Biochemist: The target is a WYL domain-containing protein from Candidatus Nitrososphaera evergladensis.

Target sequence: MAYVYHSIDEIIRAAIVSKNIIEFSYHNHDRIAEPHVYGIHNGRKQLLVYQIGGQSSSGNIPGWRRVNVDEMTSARITTQTFAGPRHYPSGQHGSFDEILAVVTYRDEIAE

Starting nanobody, numbered sequentially along the chain: EVQLQESGGGLVQAGGSLRLSCAASGRTVSEFSMGWFRQAPGKEREFVAEIFRIGRFTYYADSVKGRFTISRDNAKNTVYLQMNSLKPEDTAVYYCAAAGGFSPDDIYWGQGTQVTVSS

The predicted pose of the binder on its target:
């Protein structure tokens, strides 16, 4: 029987490790996105995603979004995976003060 | 828990159409991101189509775009894959999948239905 995670922290970490596309609601829009970098910035947990579907009021889809994790709702891991980090844009929309998880080319982080 | 049962497979001539059904029991299909996968002999299982839990957004593999349509009927608790303009390379066992959403391993699979496209 597979272990199931119930906290958004655990769901995000698992999706980054396994490179699964996630779905969630944020600022009244439903979003389908690749989770790339999970970290802390200015005391808030944030997730850098590459949004591939759904809606956004702030820009083009697909595109990079930096979301506050405490404002994400209904986050779920989907059946679809993605290849890994994207080379351009690098996903550097700003620094994180602390990195909690980051997507890699492998299924697991070496250290 | 959710159980998934596919149906609608069979033998069809190239250029023809089939509609696959995935009937769910135990829980409702609206609770899941629902997908179709296929596996041809000697090949790994590959993604075909997904209908997401929220917004009813859909996503397709490039090889099936414009020919296949995934849909969901909540009243019948069933997900469909309408397959048009079928090609011999579409020959495979087609599997329905439901993502529980709480881990990468939290996926429910059907038993599969065979689709054979003759030239």
């Amino acid at each position: 029987m597979a272990y199931v995670y119930h906290s958004i922290d655990e769901i995000i970490r698992a999706a980054i490790v396994s490179k699964n596309i996630i779905e969630f609601s944020y600022h009244n829009h439903d979003r389908i996105a690749e989770p790339h970098v999970y970290g802390i910035h200015n005391g808030r947990k944030q997730l850098l995603v590459y949004q591939i579907g759904g809606q956004s009021s702030s820009g083009n889809i697909p595109g990079w979004r930096r979301v506050n994790v405490d404002e994400m709702t209904s986050a779920r891991i989907t059946t679809q995976t993605f290849a890994g980090p994207r080379h351009y844009p690098s996903g550097q929309h700003g620094s994180f003060d602390e990195i909690l998880a980051v997507v890699t080319y492998r299924d697991e982080i070496a250290e | 828990e959710v159980q998934l049962q596919e149906s609608g497979g069979g033998l069809v001539q190239a250029g023809g159409s089939l509609r696959l059904s995935c009937a769910a029991s135990g829980r409702t299909v609206s609770e899941f991101s629902m997908g179709w996968f296929r596996q041809a002999p000697g090949k790994e299982r590959e993604f075909v189509a997904e209908i997401f839990r929220i917004g009813r957004f859909t996503y397709y593999a490039d090889s099936v775009k414009g020919r296949f349509t995934i849909s969901r009927d909540n009243a019948k608790n069933t997900v469909y894959l309408q397959m048009n303009s079928l090609k011999p390379e579409d020959t495979a066992v087609y599997y329905c999948a439901a993502a529980g959403g709480f881990s990468p391993d939290d996926i429910y699979w059907g038993q599969g239905t065979q689709v054979t496209v003759s030239s």

Structural biologist: Every structure here, and every rise, fall or standstill in binding, is computed rather than measured.

Biochemist: True or false: A98P+F102E changes binding very little.

Structural biologist: False; predicted binding deteriorates sharply, and the variant has no reliable placement on the target. In the binder's CDR3, A98 only grazes target T79, while F102 lies against target V4 and R76 and forms a backbone hydrogen bond with Y5. Proline restricts the backbone and glutamate replaces a hydrophobic ring with a charge, so either could be responsible.

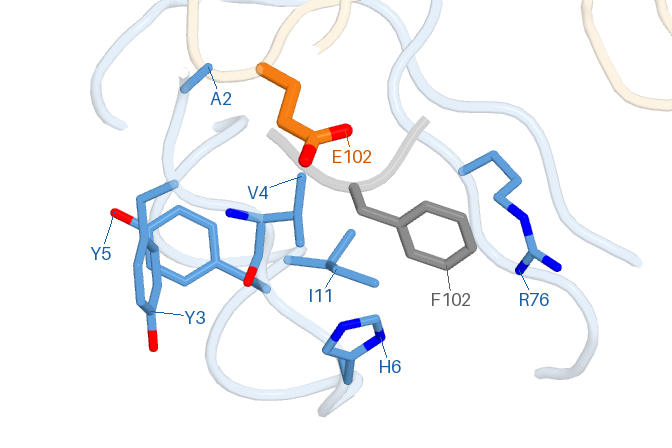
F102E laid onto the parent's pose near target V4, Y5 and R76, with the old side chain gray, the new one orange and target residues blue. The close-ups each come from a single predicted structure, whose polar contacts are dashed; a bond that most other predictions lack is treated as absent in the text.

Biochemist: Does M34T weaken or strengthen binding?

Structural biologist: It strengthens predicted binding, and this variant becomes the parent. Neither methionine nor threonine at this CDR1 position touches the target consistently, so the contacts don't explain the gain. The position usually faces a nanobody's core, and might influence how the loop sits.

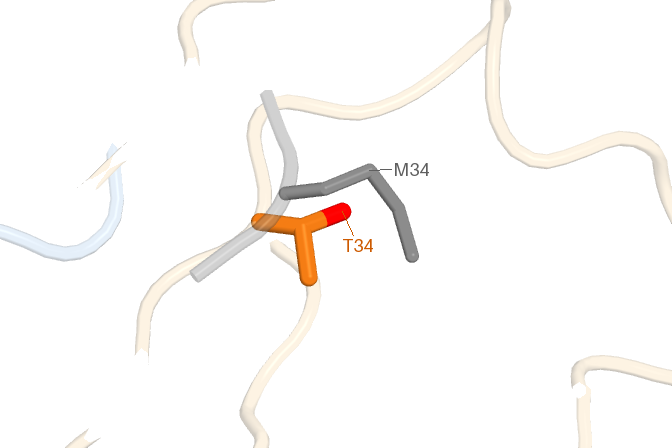
M34T, with no target residue close enough to be drawn.

Biochemist: Is binding lost with F102D?

Structural biologist: Yes, predicted binding declines steeply, and no trustworthy complex emerges. This time the loss of the binder's ring beside target V4 and R76 is the only change. An acid might seem a good partner for that arginine, but the site apparently prefers a large nonpolar surface.

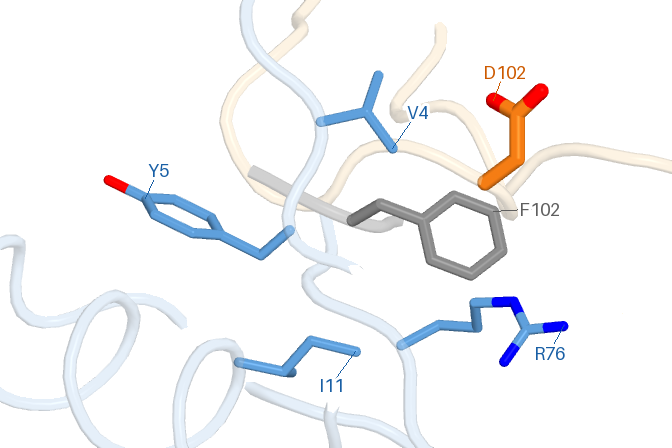
F102D laid onto the parent's pose near target V4, Y5, I11 and R76.

Biochemist: True or false: S33L leaves binding much as it is in the parent.

Structural biologist: False; modelled binding is far worse, with no dependable docking arrangement. The binder's small S33, in CDR1, sits against target T78. Leucine probably needs more room than that close approach allows.

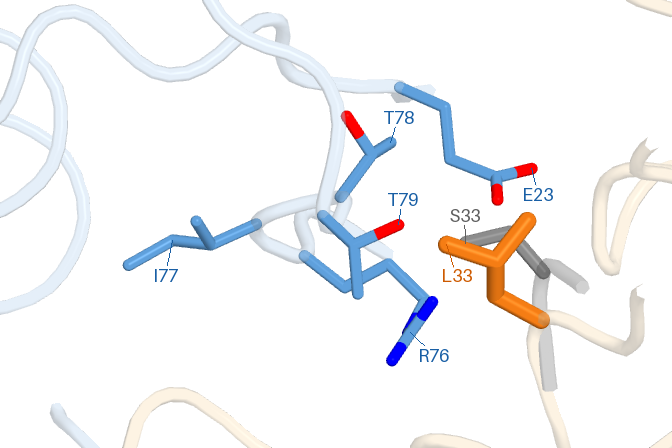
S33L near target E23, R76, T78 and T79.

Biochemist: Does I54F+S103A strengthen or weaken binding?

Structural biologist: It greatly weakens predicted binding, leaving the placement uncertain. The binder's I54, in CDR2, nestles against target E23, F24 and D30, with its backbone hydrogen-bonded to E23. Its S103, in CDR3, hydrogen-bonds to the backbone of target Y3 and touches Y5. The ring may be too bulky, or the missing hydroxyl may matter; the pair can't tell us which.

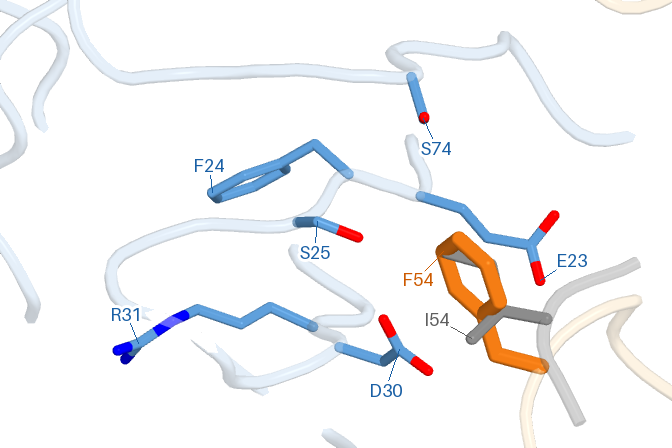
I54F near target E23, F24, S25 and D30.

Biochemist: Is binding lost with R56Y+Y59R?

Structural biologist: Yes, it is predicted to fall a long way, and the complex can't be modelled convincingly. Both positions are in the binder's CDR2, where R56 has no lasting target contact and Y59 rests on target Q80. Swapping that ring for a flexible, charged chain could be costly, though the new tyrosine may contribute too.

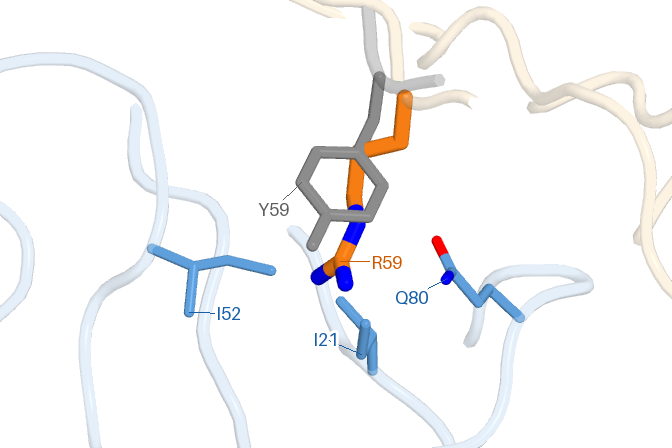
Y59R near target I21, I52 and Q80.

Biochemist: True or false: I54L makes little difference.

Structural biologist: False; computed binding improves, and I54L joins M34T in the parent. Leucine keeps the same contacts with target E23, F24 and D30, including the backbone hydrogen bond to E23. The contacts therefore give no clear reason, but moving the side chain's branch away from the backbone may allow a more comfortable fit.

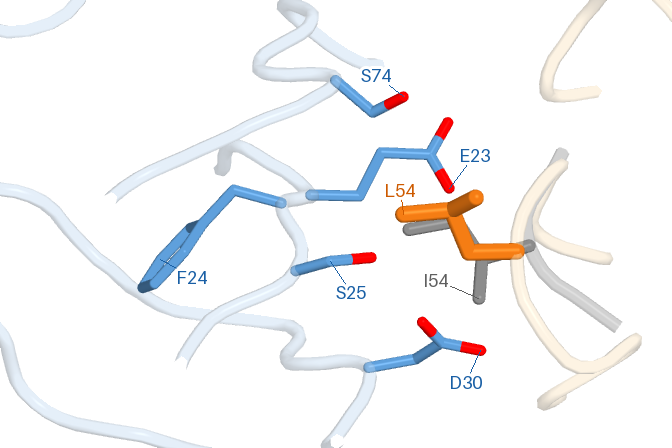
I54L near target E23, F24, D30 and S74.

Biochemist: Does G101T weaken or strengthen binding?

Structural biologist: It weakens predicted binding drastically, and no credible binding mode remains. The binder's G101, in CDR3, forms a backbone-to-backbone hydrogen bond with target I77. Glycine allows close approaches and unusual backbone angles, either of which a branched threonine could obstruct.

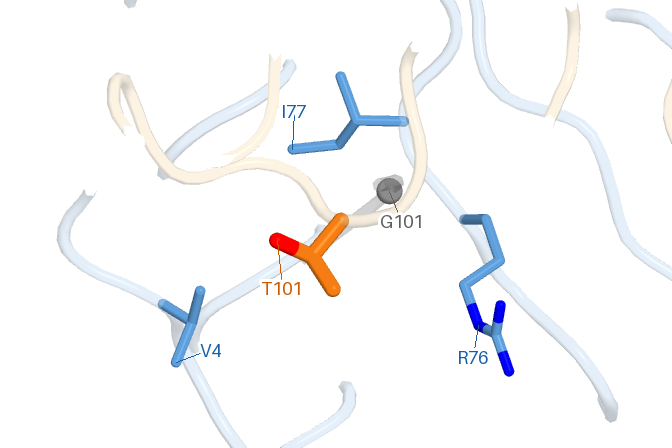
G101T laid onto the parent's pose near target V4, R76 and I77.

Biochemist: Is binding lost with R56G+Y59M?

Structural biologist: No, the prediction is a gain, and both substitutions are carried forward. Binder position 56 still has no regular partner. Y59 in the parent touches target I52 and Q80, whereas methionine keeps only I52, a good hydrophobic match. The binder's P104 also picks up target N20. Methionine may fit better, or glycine may ease the CDR2 turn, but neither is tested alone.

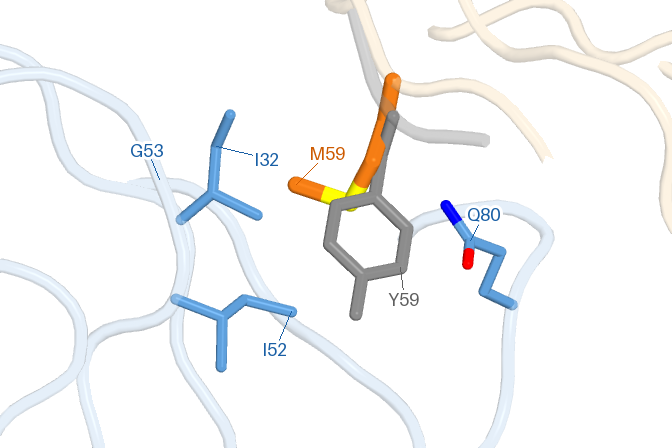
Y59M near target I32, I52, G53 and Q80.

Biochemist: True or false: S103N+P104I hardly alters binding.

Structural biologist: False; predicted binding deteriorates. In this parent the binder's S103 just brushes target I77, and asparagine finds no stable partner. The binder's P104 lies among target A14, S18, N20 and I77, but isoleucine shifts to E10, I11 and A14. Binder G101 loses its hydrogen bond to target I77, and F102 leaves target R76. New contacts, including a hydrogen bond from binder S33 to the backbone of target T79, don't compensate. Proline may help hold CDR3 in shape, although the asparagine could share the blame.

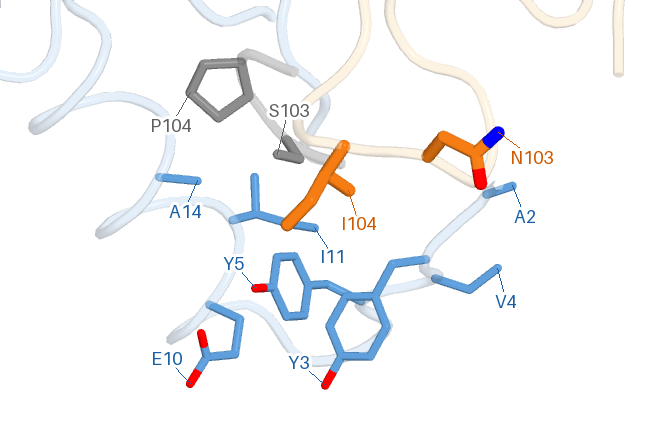
S103N+P104I near target Y5, E10, I11 and A14, with the parent laid onto the variant's pose.

Biochemist: Does G101M strengthen or weaken binding?

Structural biologist: It weakens binding severely in the prediction. The backbone hydrogen bond to target I77 disappears, methionine only skims target R76 and I77, and the binder's P104 loses target A14. An unbranched side chain fails as threonine does, which suggests that this stretch of loop has little tolerance for side chains of either shape.

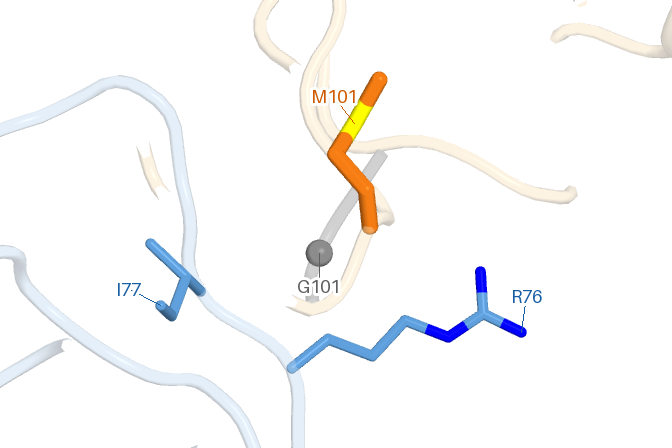
G101M near target R76 and I77.

Biochemist: Is binding lost with F57G?

Structural biologist: Yes, modelled binding declines. The binder's F57, in CDR2, covers target I32, G54 and Q55, and glycine retains none of that. Over in CDR3, P104 also loses target A14, N20 and I77. The ring seems both to bury nonpolar surface and to steady the binder's orientation.

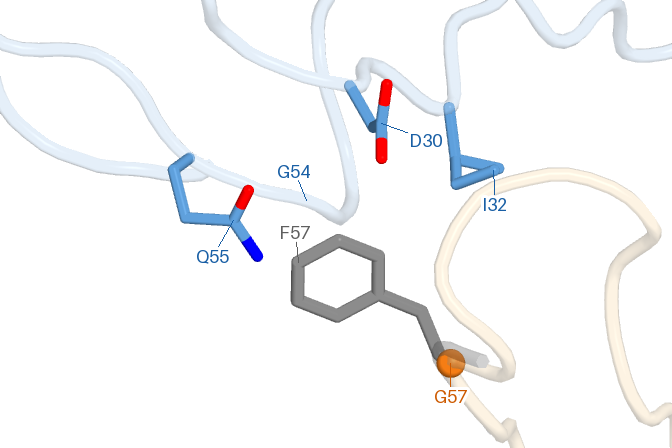
F57G near target D30, I32, G54 and Q55.

Biochemist: True or false: E50T+G101Y changes binding very little.

Structural biologist: False; binding is predicted to be much poorer. The binder's E50, in CDR2, hydrogen-bonds to target T79, through both backbone and side chain, and to Q80. The shorter, uncharged threonine scarcely reaches them. Tyrosine at binder position 101 leans on target Y3 and R76 but gives up the backbone bond to I77, and other contacts reshuffle. Replacing G101 is harmful by itself in earlier variants, so the cost of E50T can't be separated out.

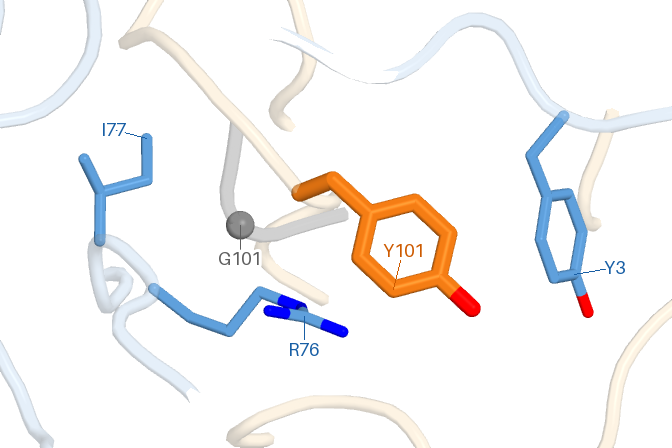
G101Y near target Y3, R76 and I77.

Biochemist: Does A98T+F102M weaken or strengthen binding?

Structural biologist: Neither; predicted binding is steady, and the parent stays. Binder T98 grazes target T79 just as alanine does. F102 in this parent touches target H6 and R76, while methionine touches V4 and hydrogen-bonds to H6 through its backbone. Binder G101 loses its bond to target I77 and P104 trades target S18 and N20 for H6, but A97 and A99 gain contacts with target T79 and I77, respectively. CDR3 seems able to settle another way, with gains offsetting losses.

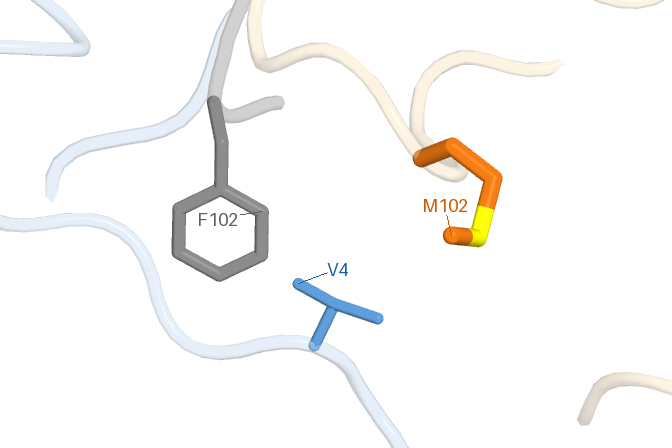
F102M near target V4, with the parent laid onto the variant's pose.

Biochemist: Is binding lost with A97V?

Structural biologist: No, it's predicted to be preserved, though without a gain, so the substitution isn't kept. At the base of the binder's CDR3, valine turns a glancing touch on target T79 into proper contact. There appears to be room for it, but little benefit in filling that room.

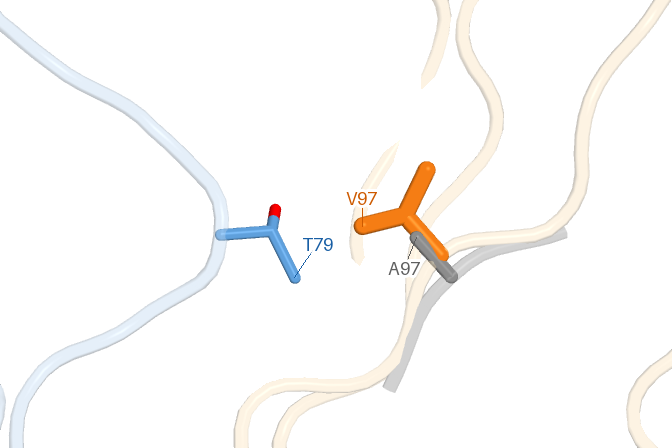
A97V beside target T79.

Biochemist: True or false: F52I+G100D has little effect on binding.

Structural biologist: False; computed binding drops heavily. Isoleucine at position 52 of the binder's CDR2 meets the same target residues as phenylalanine: E23, I32 and T78. Aspartate at CDR3 position 100, like glycine, is only marginally in touch with target R76. The conspicuous losses are elsewhere, as binder E50 loses its hydrogen bond to target Q80, R53 its backbone bond to target E23, and M59 its contact with target I52. Despite some new contacts, a smaller side chain at 52 or a less flexible CDR3 may unsettle the interface.

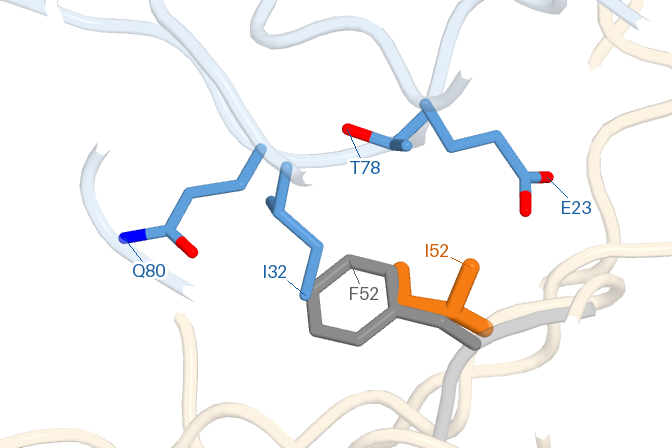
F52I near target E23, I32, T78 and Q80.

Biochemist: Does G35L strengthen or weaken binding?

Structural biologist: It weakens predicted binding enormously, and the binder finds no well-defined position. Its G35, at the end of CDR1, lies just within reach of target T79. Leucine probably intrudes on the space that T79 or neighboring binder side chains need.

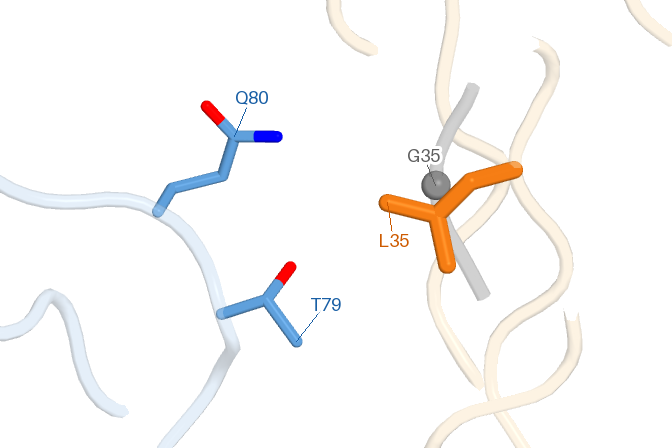
G35L near target T79 and Q80.

Biochemist: Is binding lost with F102W?

Structural biologist: No, it's preserved in the prediction, and the parent is unchanged. Tryptophan keeps the contacts with target H6 and R76 and extends to Y5 and I11, without a net gain. Together with the methionine and acidic variants, this suggests that binder position 102 needs a sizeable hydrophobic group more than a particular shape.

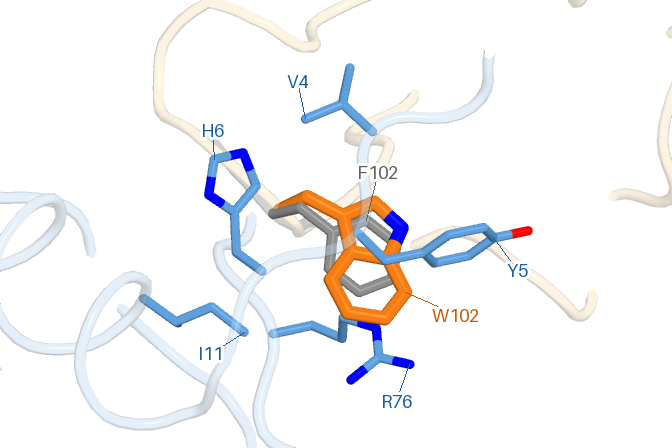
F102W near target Y5, H6, I11 and R76.

Biochemist: True or false: R53S+A99L leaves binding about where it is.

Structural biologist: False; expected binding is far weaker, and the docking becomes unreliable. The binder's R53, in CDR2, forms a salt bridge and a backbone hydrogen bond with target E23, and hydrogen-bonds to the backbone of S74, although it also lies against the like-charged R76. Serine can't supply that charge or reach. Meanwhile the binder's A99, in CDR3, fits against target T78 and T79, where leucine may be crowded. Either change could account for the loss.

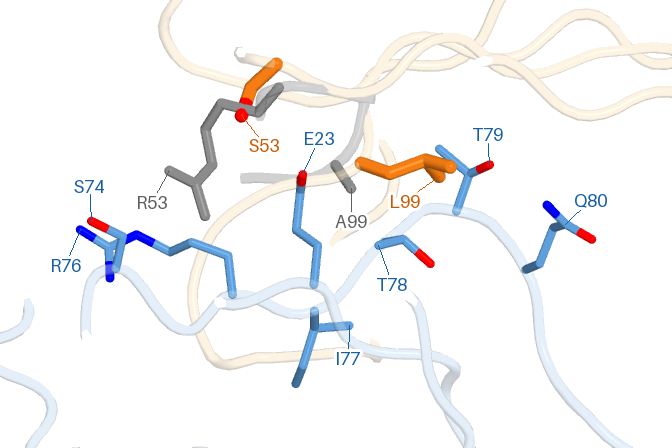
R53S+A99L laid onto the parent's pose near target E23, S74, R76, T78 and T79.

Biochemist: Which design comes out best overall?

Structural biologist: The one carrying M34T+I54L+R56G+Y59M. It is predicted to bind far better than the starting nanobody, with a confidently modelled interface.

Its sequence is: EVQLQESGGGLVQAGGSLRLSCAASGRTVSEFSTGWFRQAPGKEREFVAEIFRLGGFTMYADSVKGRFTISRDNAKNTVYLQMNSLKPEDTAVYYCAAAGGFSPDDIYWGQGTQVTVSS

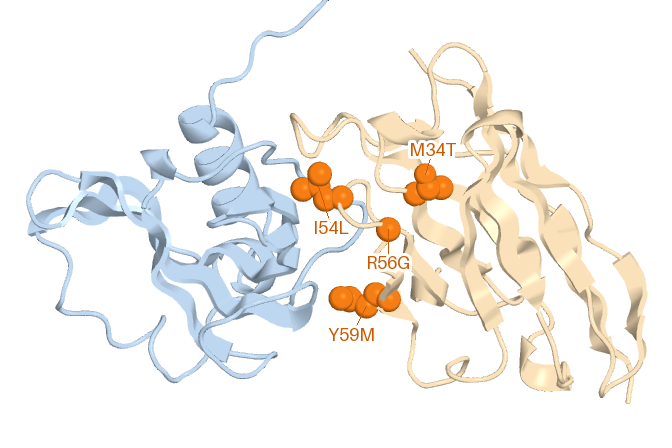
The whole final complex, with the target pale blue, the binder pale orange and the side chains that differ from the start as orange spheres.

Biochemist: So what does this target want from a binder?

Structural biologist: The predictions favor a close fit around the target's loop from R76 to Q80. Small binder residues line it: S33, G35, A99 and G101. Enlarging 33, 35 or 101 alone is very costly, while the evidence for 99 comes only from a pair. Binder E50 supplies hydrogen bonds to target T79 and Q80, with framework F37 and F47 resting alongside.

On the target's strands, they favor a positive charge at binder position 53 facing target E23, surrounded by hydrophobic side chains: F52 and F57 by target I32, leucine at 54 by target F24, and M59 by target I52, accompanied by glycine at binder position 56. The support for R53, E50, F52 and M59 rests on contacts and paired substitutions, so it is less direct. Threonine at binder position 34 helps without touching the target.

In CDR3, they favor a large hydrophobic residue at 102 near the target's N-terminal segment, and keeping P104 against target A14 and S18. What they disfavor is an acid at binder position 102, stripping the ring from 57, and adding bulk where the binder already sits close to the target.